# Antibody loops on a Bradyrhizobium DNA-binding protein

The binder covers a largely helical surface of the target, a DNA-binding protein from an unclassified Bradyrhizobium. This surface combines a patch of phenylalanine, leucine and isoleucine side chains with a helix bearing arginines and a glutamate-rich stretch near the C-terminus.

Target sequence: MIDLIEGADGIAKFLFGEDTQRLRRQVYHLAESHDLPAFKIGNKLYARKARLAEWIEARENEAPSA

Starting antibody Fv: VH: QVQLQESGPGLVKPSETLSLTCTVSGGSVSSDFYIWGWIRQPPGKGLEWIGSILGEENTFYNPSLKSRVTISVDTSKNQFSLKMNSMTAADTAVYYCAREIISVSSSNPSVVSYIFDYWGQGTLVTVSS VL: QSALTQPPSVSGAPGQRVAISCTGSSANVEAGINVHWYQQLPRTAPKLLIYGNIKRPSGVPDRFSGSQSGTSASLVITGLQPEDEADYFCQSREGSTSTLVFGTGTKVTVL

Here is the predicted structure of the unmutated complex.
Amino acid sequence: MIDLIEGADGIAKFLFGEDTQRLRRQVYHLAESHDLPAFKIGNKLYARKARLAEWIEARENEAPSA
Amino acid sequence: QVQLQESGPGLVKPSETLSLTCTVSGGSVSSDFYIWGWIRQPPGKGLEWIGSILGEENTFYNPSLKSRVTISVDTSKNQFSLKMNSMTAADTAVYYCAREIISVSSSNPSVVSYIFDYWGQGTLVTVSS
Amino acid sequence: QSALTQPPSVSGAPGQRVAISCTGSSANVEAGINVHWYQQLPRTAPKLLIYGNIKRPSGVPDRFSGSQSGTSASLVITGLQPEDEADYFCQSREGSTSTLVFGTGTKVTVL
Repeated sequence: MIDLIEGADGIAKFLFGEDTQRLRRQVYHLAESHDLPAFKIGNKLYARKARLAEWIEARENEAPSA
Repeated sequence: QVQLQESGPGLVKPSETLSLTCTVSGGSVSSDFYIWGWIRQPPGKGLEWIGSILGEENTFYNPSLKSRVTISVDTSKNQFSLKMNSMTAADTAVYYCAREIISVSSSNPSVVSYIFDYWGQGTLVTVSS
Repeated sequence: QSALTQPPSVSGAPGQRVAISCTGSSANVEAGINVHWYQQLPRTAPKLLIYGNIKRPSGVPDRFSGSQSGTSASLVITGLQPEDEADYFCQSREGSTSTLVFGTGTKVTVL
């Protein structure tokens, strides 16, 4: 099975555990402002789970130690 | 270095509304990625997540508390706040604010999780007549 | 909904190894869901100790380690020291929802 996530709703569910209209807007914003690794086919947004995981791990490493 | 500090009244009467504020320094509360959470701990007991906010609009609440909780952001003061209605003696606890980040399994990238990497000192709220 | 279950207490002498379990049910915690650990020294706020089952934030000594198998996770302290006497909480999420869940907590006593 391909690890492809279809739609901003699928990406929101993956990232936040919920798929609300506000969270879908947040997904688009992350793609524009923070290089969330997503791409379009037609008018629909897609992302690979493996690439999202890499993006998350990179952002974990930005957190400073206490 | 991010620092968080809770402020608000230490005493609340039964049935009244608790209002707490967390001031963030060393970072922006309006970050598009960092999530800001409230956690409480009754004296001598464990931790309970209350809720979190991402940006100004995306709130996540513990289902057991959702009906009485509102979390909001004031970007001009770099603060986020907790309101909890209808306080009872059971709500007496130390209340913490914390920064929450998304984390992913190193061995299984199919499921994300969330961690609290910075915590405030906590503030005791007592509900008493 | 269900808390992650931890033993109420464990103890060890200085220099010894102690282990703390954190067990979810198959209904609330699935294999592969990350477990995180917090240390709470007396009268202080919790501090992130281990995240992502096994990762140590900068500044946490390497005598603290984590592991995960199935719906259960473990925190191990080797070379136990008096300053390790504290409460330890695991934390995860309720299935694939947005709800966060803490473990019941374990008091570590250094003999």

H: marks the binder's heavy chain and L: its light chain; residues without a prefix belong to the target. Numbering runs sequentially along each chain. All structures and binding changes here come from computation, not from experiment. Each mutant is built on and compared with the working design, the best so far, which changes only where stated.

## 1. H:V112D

What does aspartate do in place of this CDR-H3 valine?

Prediction: The modelled interaction gets much weaker. H:Val112 packs against Phe14 and Leu15, whereas the mutant cannot be placed reliably on the target. Putting a charge against these nonpolar side chains probably costs hydration without supplying a partner.

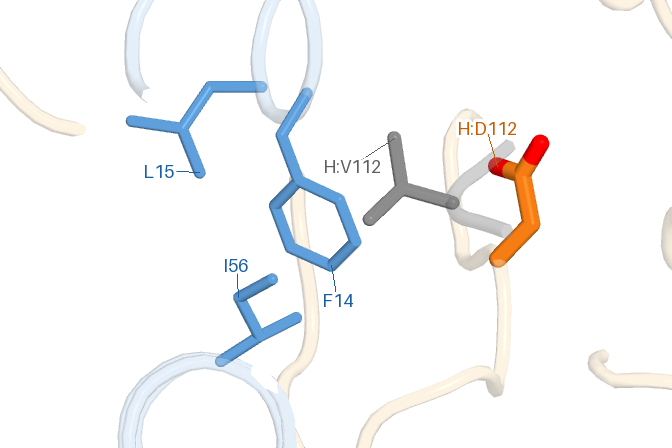
H:V112D near Phe14, Leu15 and Ile56, overlaid on the earlier pose, with the old side chain gray, the new orange and target residues blue. The close-ups each come from a single predicted structure, whose polar contacts are dashed; a bond that most other predictions lack is treated as absent in the text.

## 2. H:F33Y and L:S98D

How do a tyrosine in CDR-H1 and an aspartate in CDR-L3 fare together?

Prediction: The pair ranks far worse. H:Phe33 rests on Trp55 and Arg59, and L:Ser98 hydrogen-bonds to Glu18; the mutant has no dependable pose. Aspartate might repel Glu18, or the added hydroxyl might fit poorly, but the effects cannot be separated.

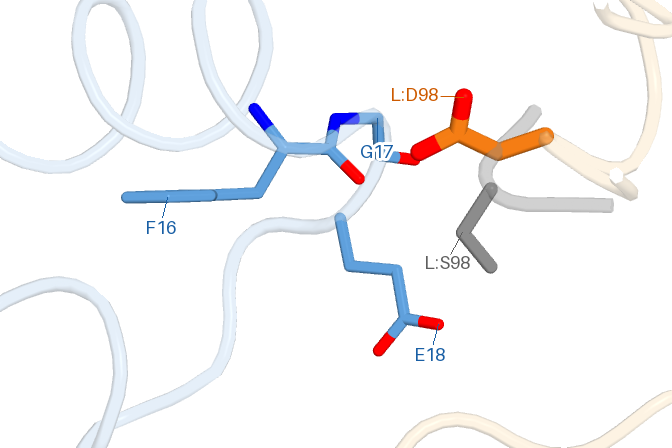
L:S98D near Phe16, Gly17 and Glu18, overlaid on the earlier pose.

## 3. H:F33Q, H:N58E and L:S58N

What follows from polar replacements in CDR-H1, CDR-H2 and CDR-L2?

Prediction: The calculation strongly disfavors them. Originally H:Phe33 meets Trp55 and Arg59, H:Asn58 meets Arg22 and Leu23, and L:Ser58 grazes Ser65 and Ala66. No trustworthy arrangement emerges afterward. Losing the aromatic ring is one possible cause among the three swaps.

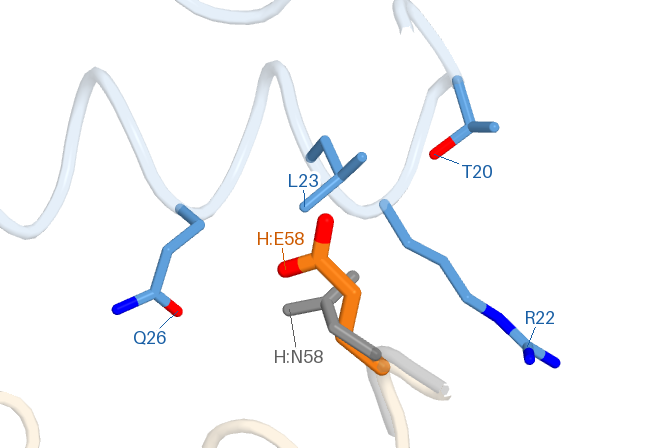
H:N58E near Arg22, Leu23 and Gln26, overlaid on the earlier pose.

## 4. H:D32E and H:Y114F

What if a CDR-H1 acid lengthens while a CDR-H3 ring loses its hydroxyl?

Prediction: These swaps are predicted to weaken binding greatly. H:Glu32 keeps the hydrogen bond to His29 but loses those to Gln26 and His34. H:Phe114 still touches Phe16, but gives up both packing on Leu15 and the bond to its backbone. Either chemically modest change could matter.

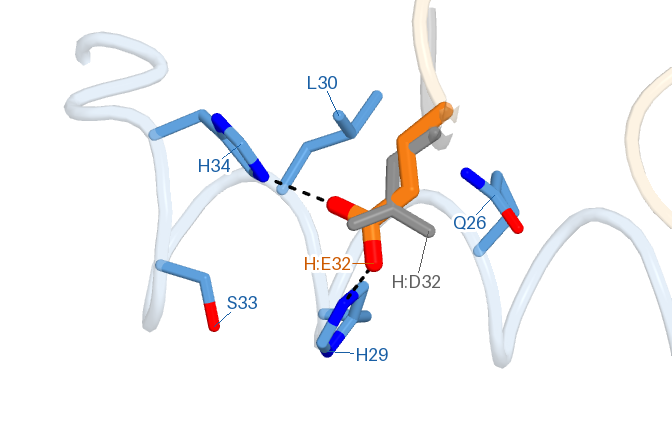
H:D32E beside Gln26, His29 and His34.

## 5. L:S98V

How does valine compare with serine in CDR-L3?

Prediction: It ranks worse. The hydrogen bond to Glu18 gives way to packing on Phe16 and Gly17, while H:Tyr114 loses its packing on Leu15 and Phe16. The new nonpolar contacts apparently fail to repay these losses.

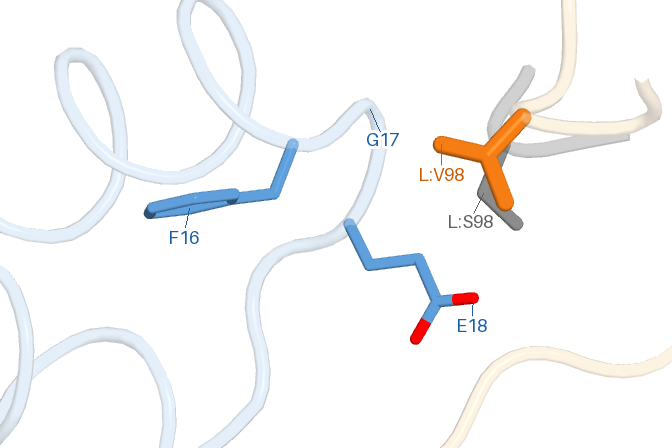
L:S98V beside Phe16, Gly17 and Glu18.

## 6. H:I102L

Does it matter where this CDR-H3 side chain branches?

Prediction: The swap is predicted to strengthen binding, and the mutant becomes the working design. Leucine retains Phe16 and Ile56 and also reaches Leu15, while H:Val112 shifts from Leu15 to Ile56. Branching farther from the backbone may suit the shape of this hydrophobic patch.

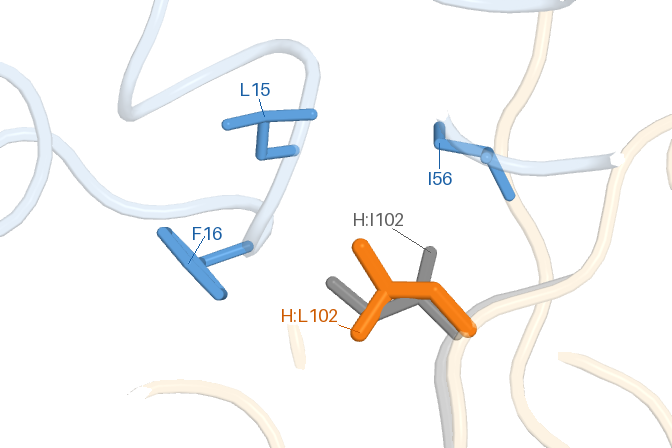
H:I102L beside Leu15, Phe16 and Ile56.

## 7. H:V112Y and L:S58N

What happens with an aromatic ring in CDR-H3 and an amide in CDR-L2?

Prediction: The mutant ranks far worse. H:Val112 sits against Phe14 and Ile56, and L:Ser58 skims the target's tail; after the swaps, the pose is uncertain. Tyrosine may be too bulky, although L:S58N, also present in mutant 3, could contribute.

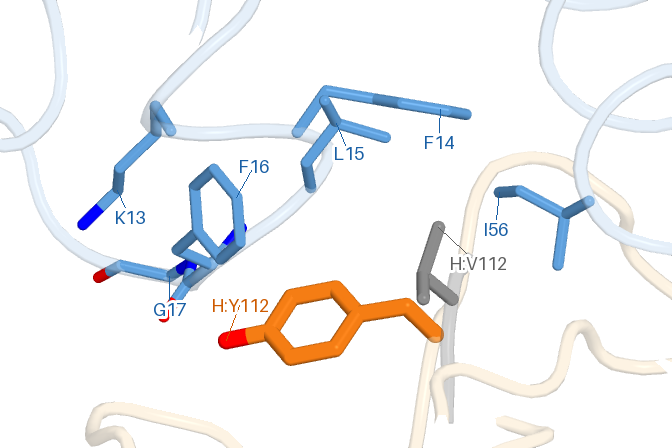
H:V112Y near Phe14, Leu15 and Ile56.

## 8. H:Y114Q, H:Y118K and L:P57R

What comes of replacing two CDR-H3 tyrosines and a CDR-L2 proline?

Prediction: The calculation favors the trio, and all three carry forward. H:Gln114 gives up Leu15 and Phe16, H:Lys118 gives up Pro64, and L:Arg57 brushes Glu60 and Asn61 instead of Ala66. Elsewhere, H:Ile101 and L:Tyr51 gain packing on Glu60, and H:Val112 regains Leu15.

The swapped residues' own contacts do not explain the gain. Added positive charge near the acidic stretch, or resettling of the loops, may help.

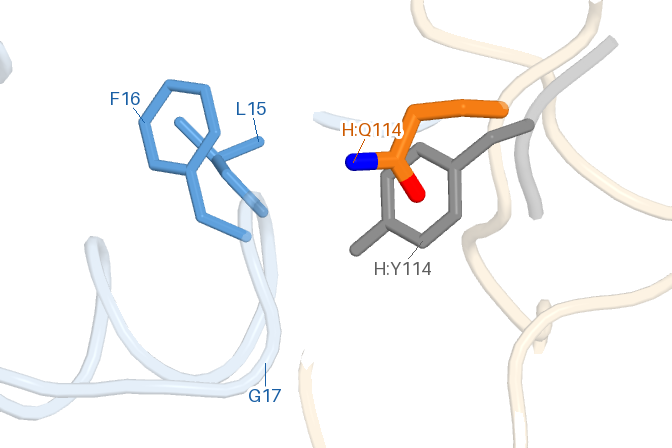
H:Y114Q near Leu15, Phe16 and Gly17.

## 9. H:R99L and H:I115K

What if CDR-H3 loses a positive charge at one position and gains one at another?

Prediction: The modelled interaction gets stronger, and both swaps join the working design. Neither old residue has a lasting target contact. Now H:Leu99 packs on Glu62, and H:Lys115 packs on Glu60 and hydrogen-bonds to its backbone.

The heavy chain's N-terminal residues, H:Gln1 and H:Val2, also engage Glu62 and Ser65, while H:Leu102 loosens from Phe16 and Ile56. A closer fit to the acidic stretch plausibly outweighs that loss, though neither swap can be credited alone.

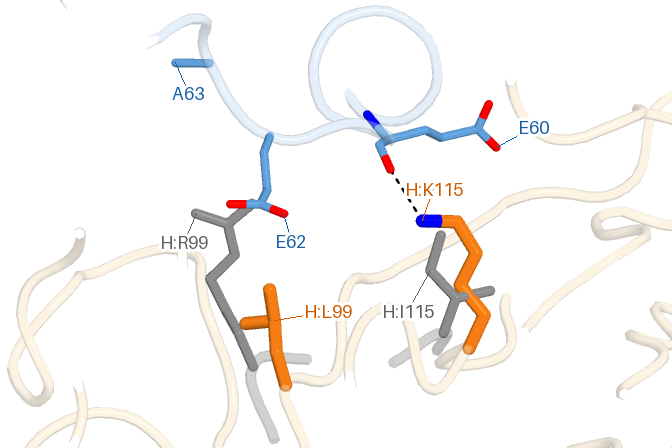
H:I115K and H:R99L beside Glu60, Glu62 and Ala63.

## 10. H:L99R, H:L102I and H:K118Y

What is the effect of restoring three original CDR-H3 residues?

Prediction: The reversal ranks worse. H:Ile102 packs more firmly on Leu15, Phe16 and Ile56, but H:Arg99 only grazes Glu62. H:Tyr118 cannot keep the salt bridge that H:Lys118 makes with Glu62 in the working design, and the N-terminal contacts disappear. Better hydrophobic packing seems insufficient to offset the combined losses.

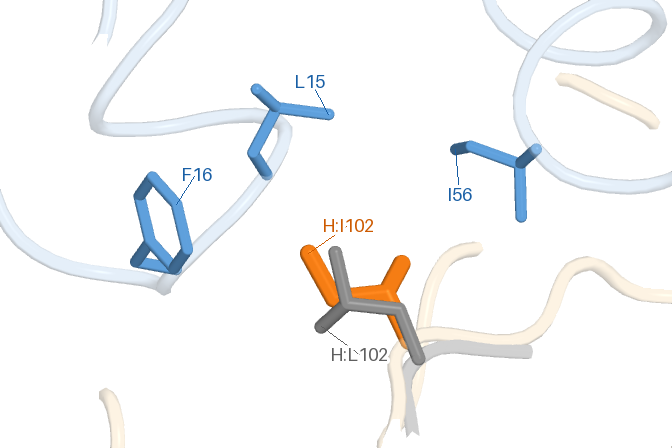
H:L102I beside Leu15, Phe16 and Ile56.

## 11. H:T59V

What does exchanging a hydroxyl for a methyl do in CDR-H2?

Prediction: The ranking is essentially unchanged, so threonine stays. It has no stable target contact, and the similarly shaped valine only brushes Glu18. The position probably lies too far out to matter much.

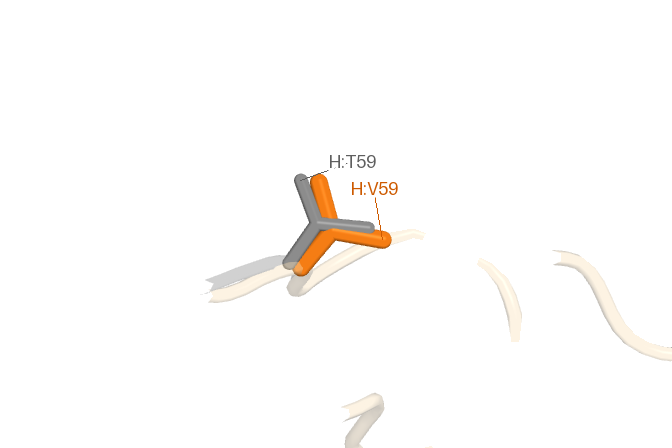
H:T59V, with no target residue near enough to be drawn.

## 12. H:K118Y, L:K55R and L:S98V

How does the CDR-H3 tyrosine fare with swaps in CDR-L2 and CDR-L3?

Prediction: The combination is predicted to weaken binding. L:Arg55 adds a salt bridge with Glu57 to the existing one with Glu60. However, H:Tyr118 trades the Glu62 bridge for packing on Ala63, L:Val98 touches Glu18 without a hydrogen bond, and the N-terminal contacts go. The result agrees with mutant 5, without singling out valine.

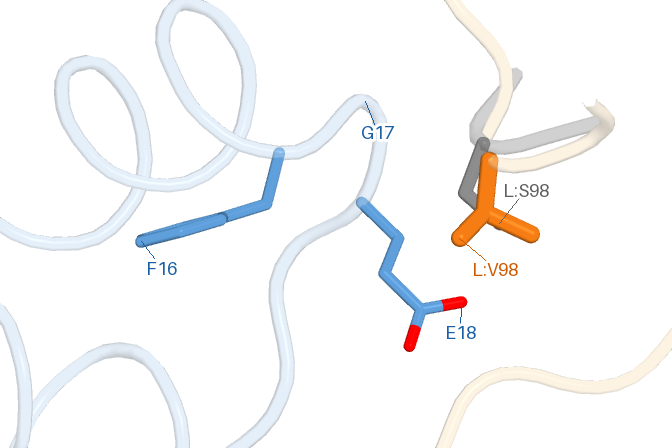
L:S98V near Phe16, Gly17 and Glu18.

## 13. H:K118Y and L:S96N

And when that tyrosine is paired with an asparagine in CDR-L3?

Prediction: The mutant ranks about level and is not adopted. L:Asn96 preserves serine's backbone hydrogen bond to Lys13. H:Tyr118 again moves to Ala63, and the N-terminal bonds are lost, but H:Val2 gains Pro64, while H:Tyr34 packs on Ala63 and bonds to Glu62's backbone. The target's tail can apparently be held in more than one way.

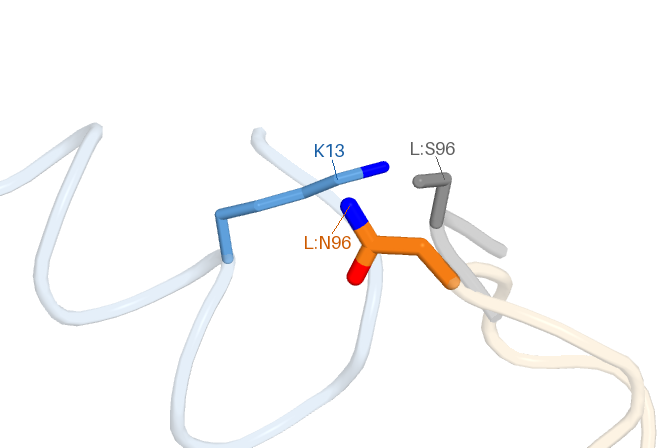
L:S96N beside Lys13.

## 14. H:D32V, H:L102G and L:R93K

What results from valine in CDR-H1, glycine in CDR-H3 and lysine in CDR-L3?

Prediction: The calculation disfavors this set. H:Val32 packs on Leu30 and His34 but lacks aspartate's hydrogen bonds. H:Gly102 loses light contacts with Leu15 and Phe16. L:Lys93 merely grazes Gly17, whereas arginine packs on Phe16 and bonds to the backbones of Phe14 and Leu15. New backbone bonds from H:Gln114 to Leu15 and L:Ser98 to Gly17 apparently cannot compensate.

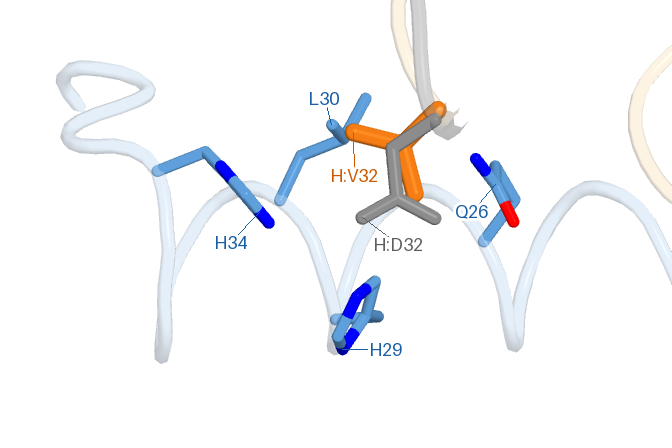
H:D32V beside Gln26, His29, Leu30 and His34.

## 15. H:I35V, H:L99H and L:S98T

How do these swaps in CDR-H1, CDR-H3 and CDR-L3 combine?

Prediction: The modelled interaction becomes much weaker. H:Val35 loses a faint contact with Phe16, H:His99 leaves Glu62, and the N-terminal contacts vanish, although H:Leu102 regains Ile56. L:Thr98 packs on Gly17 and Glu18 but makes no hydrogen bond despite its hydroxyl. Several losses may be adding up.

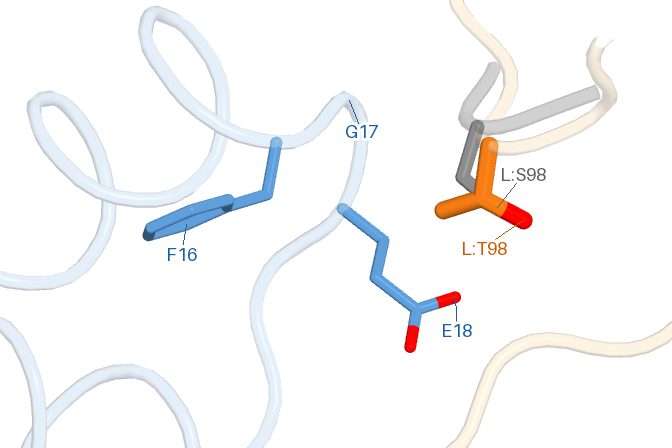
L:S98T beside Phe16, Gly17 and Glu18.

## 16. H:V112I

What does one extra carbon do at this CDR-H3 position?

Prediction: Modelled binding stays about the same, and valine is kept. Isoleucine holds Phe14 and Ile56 but loses Leu15, while H:Leu102 regains Phe16 and Ile56. The patch seems to accommodate a slightly larger aliphatic group by redistributing contacts.

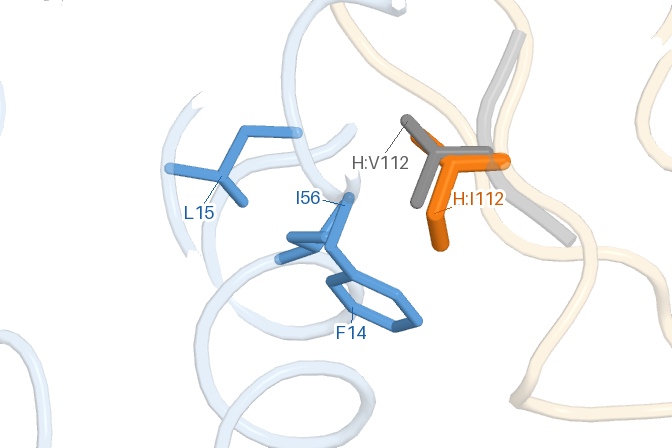
H:V112I beside Phe14, Leu15 and Ile56.

## 17. H:K115L, L:K55R and L:S98V

What if mutant 12's light-chain swaps accompany a leucine in CDR-H3?

Prediction: This mutant ranks far worse. H:Leu115 loses lysine's hold on Glu60, and L:Val98 leaves Glu18 for Gly17. L:Arg55 again bridges Glu57 and Glu60, and the tail contacts rearrange as in mutant 13. The steeper fall than in mutant 12 hints that H:Lys115 matters, though the two also differ at H:118.

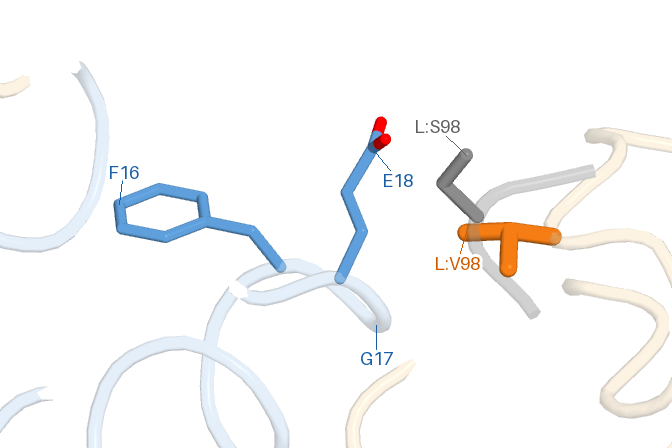
L:S98V shown with Phe16, Gly17 and Glu18.

## The final design

The overall best is mutant 9, carrying H:R99L, H:I102L, H:Y114Q, H:I115K, H:Y118K and L:P57R. It ranks far better than the start, and its interface is predicted with confidence.

Final sequences: VH: QVQLQESGPGLVKPSETLSLTCTVSGGSVSSDFYIWGWIRQPPGKGLEWIGSILGEENTFYNPSLKSRVTISVDTSKNQFSLKMNSMTAADTAVYYCALEILSVSSSNPSVVSQKFDKWGQGTLVTVSS VL: QSALTQPPSVSGAPGQRVAISCTGSSANVEAGINVHWYQQLPRTAPKLLIYGNIKRRSGVPDRFSGSQSGTSASLVITGLQPEDEADYFCQSREGSTSTLVFGTGTKVTVL

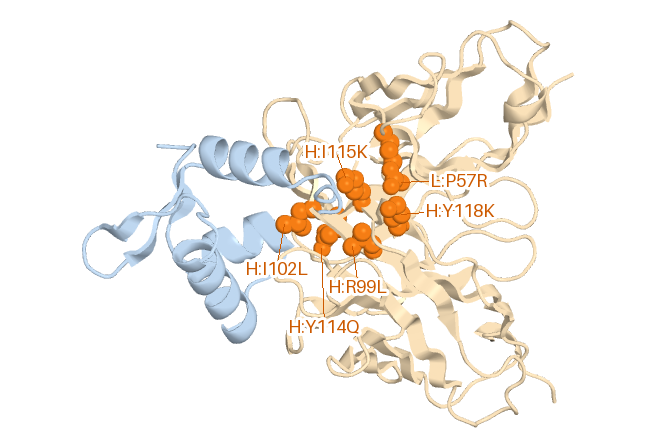
The whole final complex, with the target pale blue, the binder pale orange and changed side chains as orange spheres.

## What this target wants

Against Phe14, Leu15, Phe16 and Ile56, the predictions favor moderate aliphatic side chains: valine or isoleucine at H:112 and leucine at H:102. Other nonpolar contacts persist from the start, including H:Phe33 on Trp55 and Arg59, H:Leu54 and H:Phe60 on Phe16, and H:Val104 on Ala53 and Ile56.

Along the acidic stretch, the favored design combines lysines at H:115, H:118 and L:55 with leucine at H:99, reaching Glu60 and Glu62. Evidence here comes from grouped swaps, and H:Lys118 appears replaceable in at least one setting.

At the polar sites, the predictions support keeping L:Ser98 for Glu18 and, less directly, H:Asp32 for Gln26, His29 and His34 and L:Arg93 for the backbone of Phe14 and Leu15. H:Glu57, never varied, pairs with Arg22 and Arg25.

The clearest swaps to avoid are aspartate at H:112 and valine at L:98, each disfavored alone. Tyrosine at H:112 and replacements of H:Phe33 are suspect, but appear only alongside other swaps. Overall, the predictions favor keeping charge off the hydrophobic patch, preserving the hydrogen bonds around it, and presenting positive side chains to the C-terminal glutamates.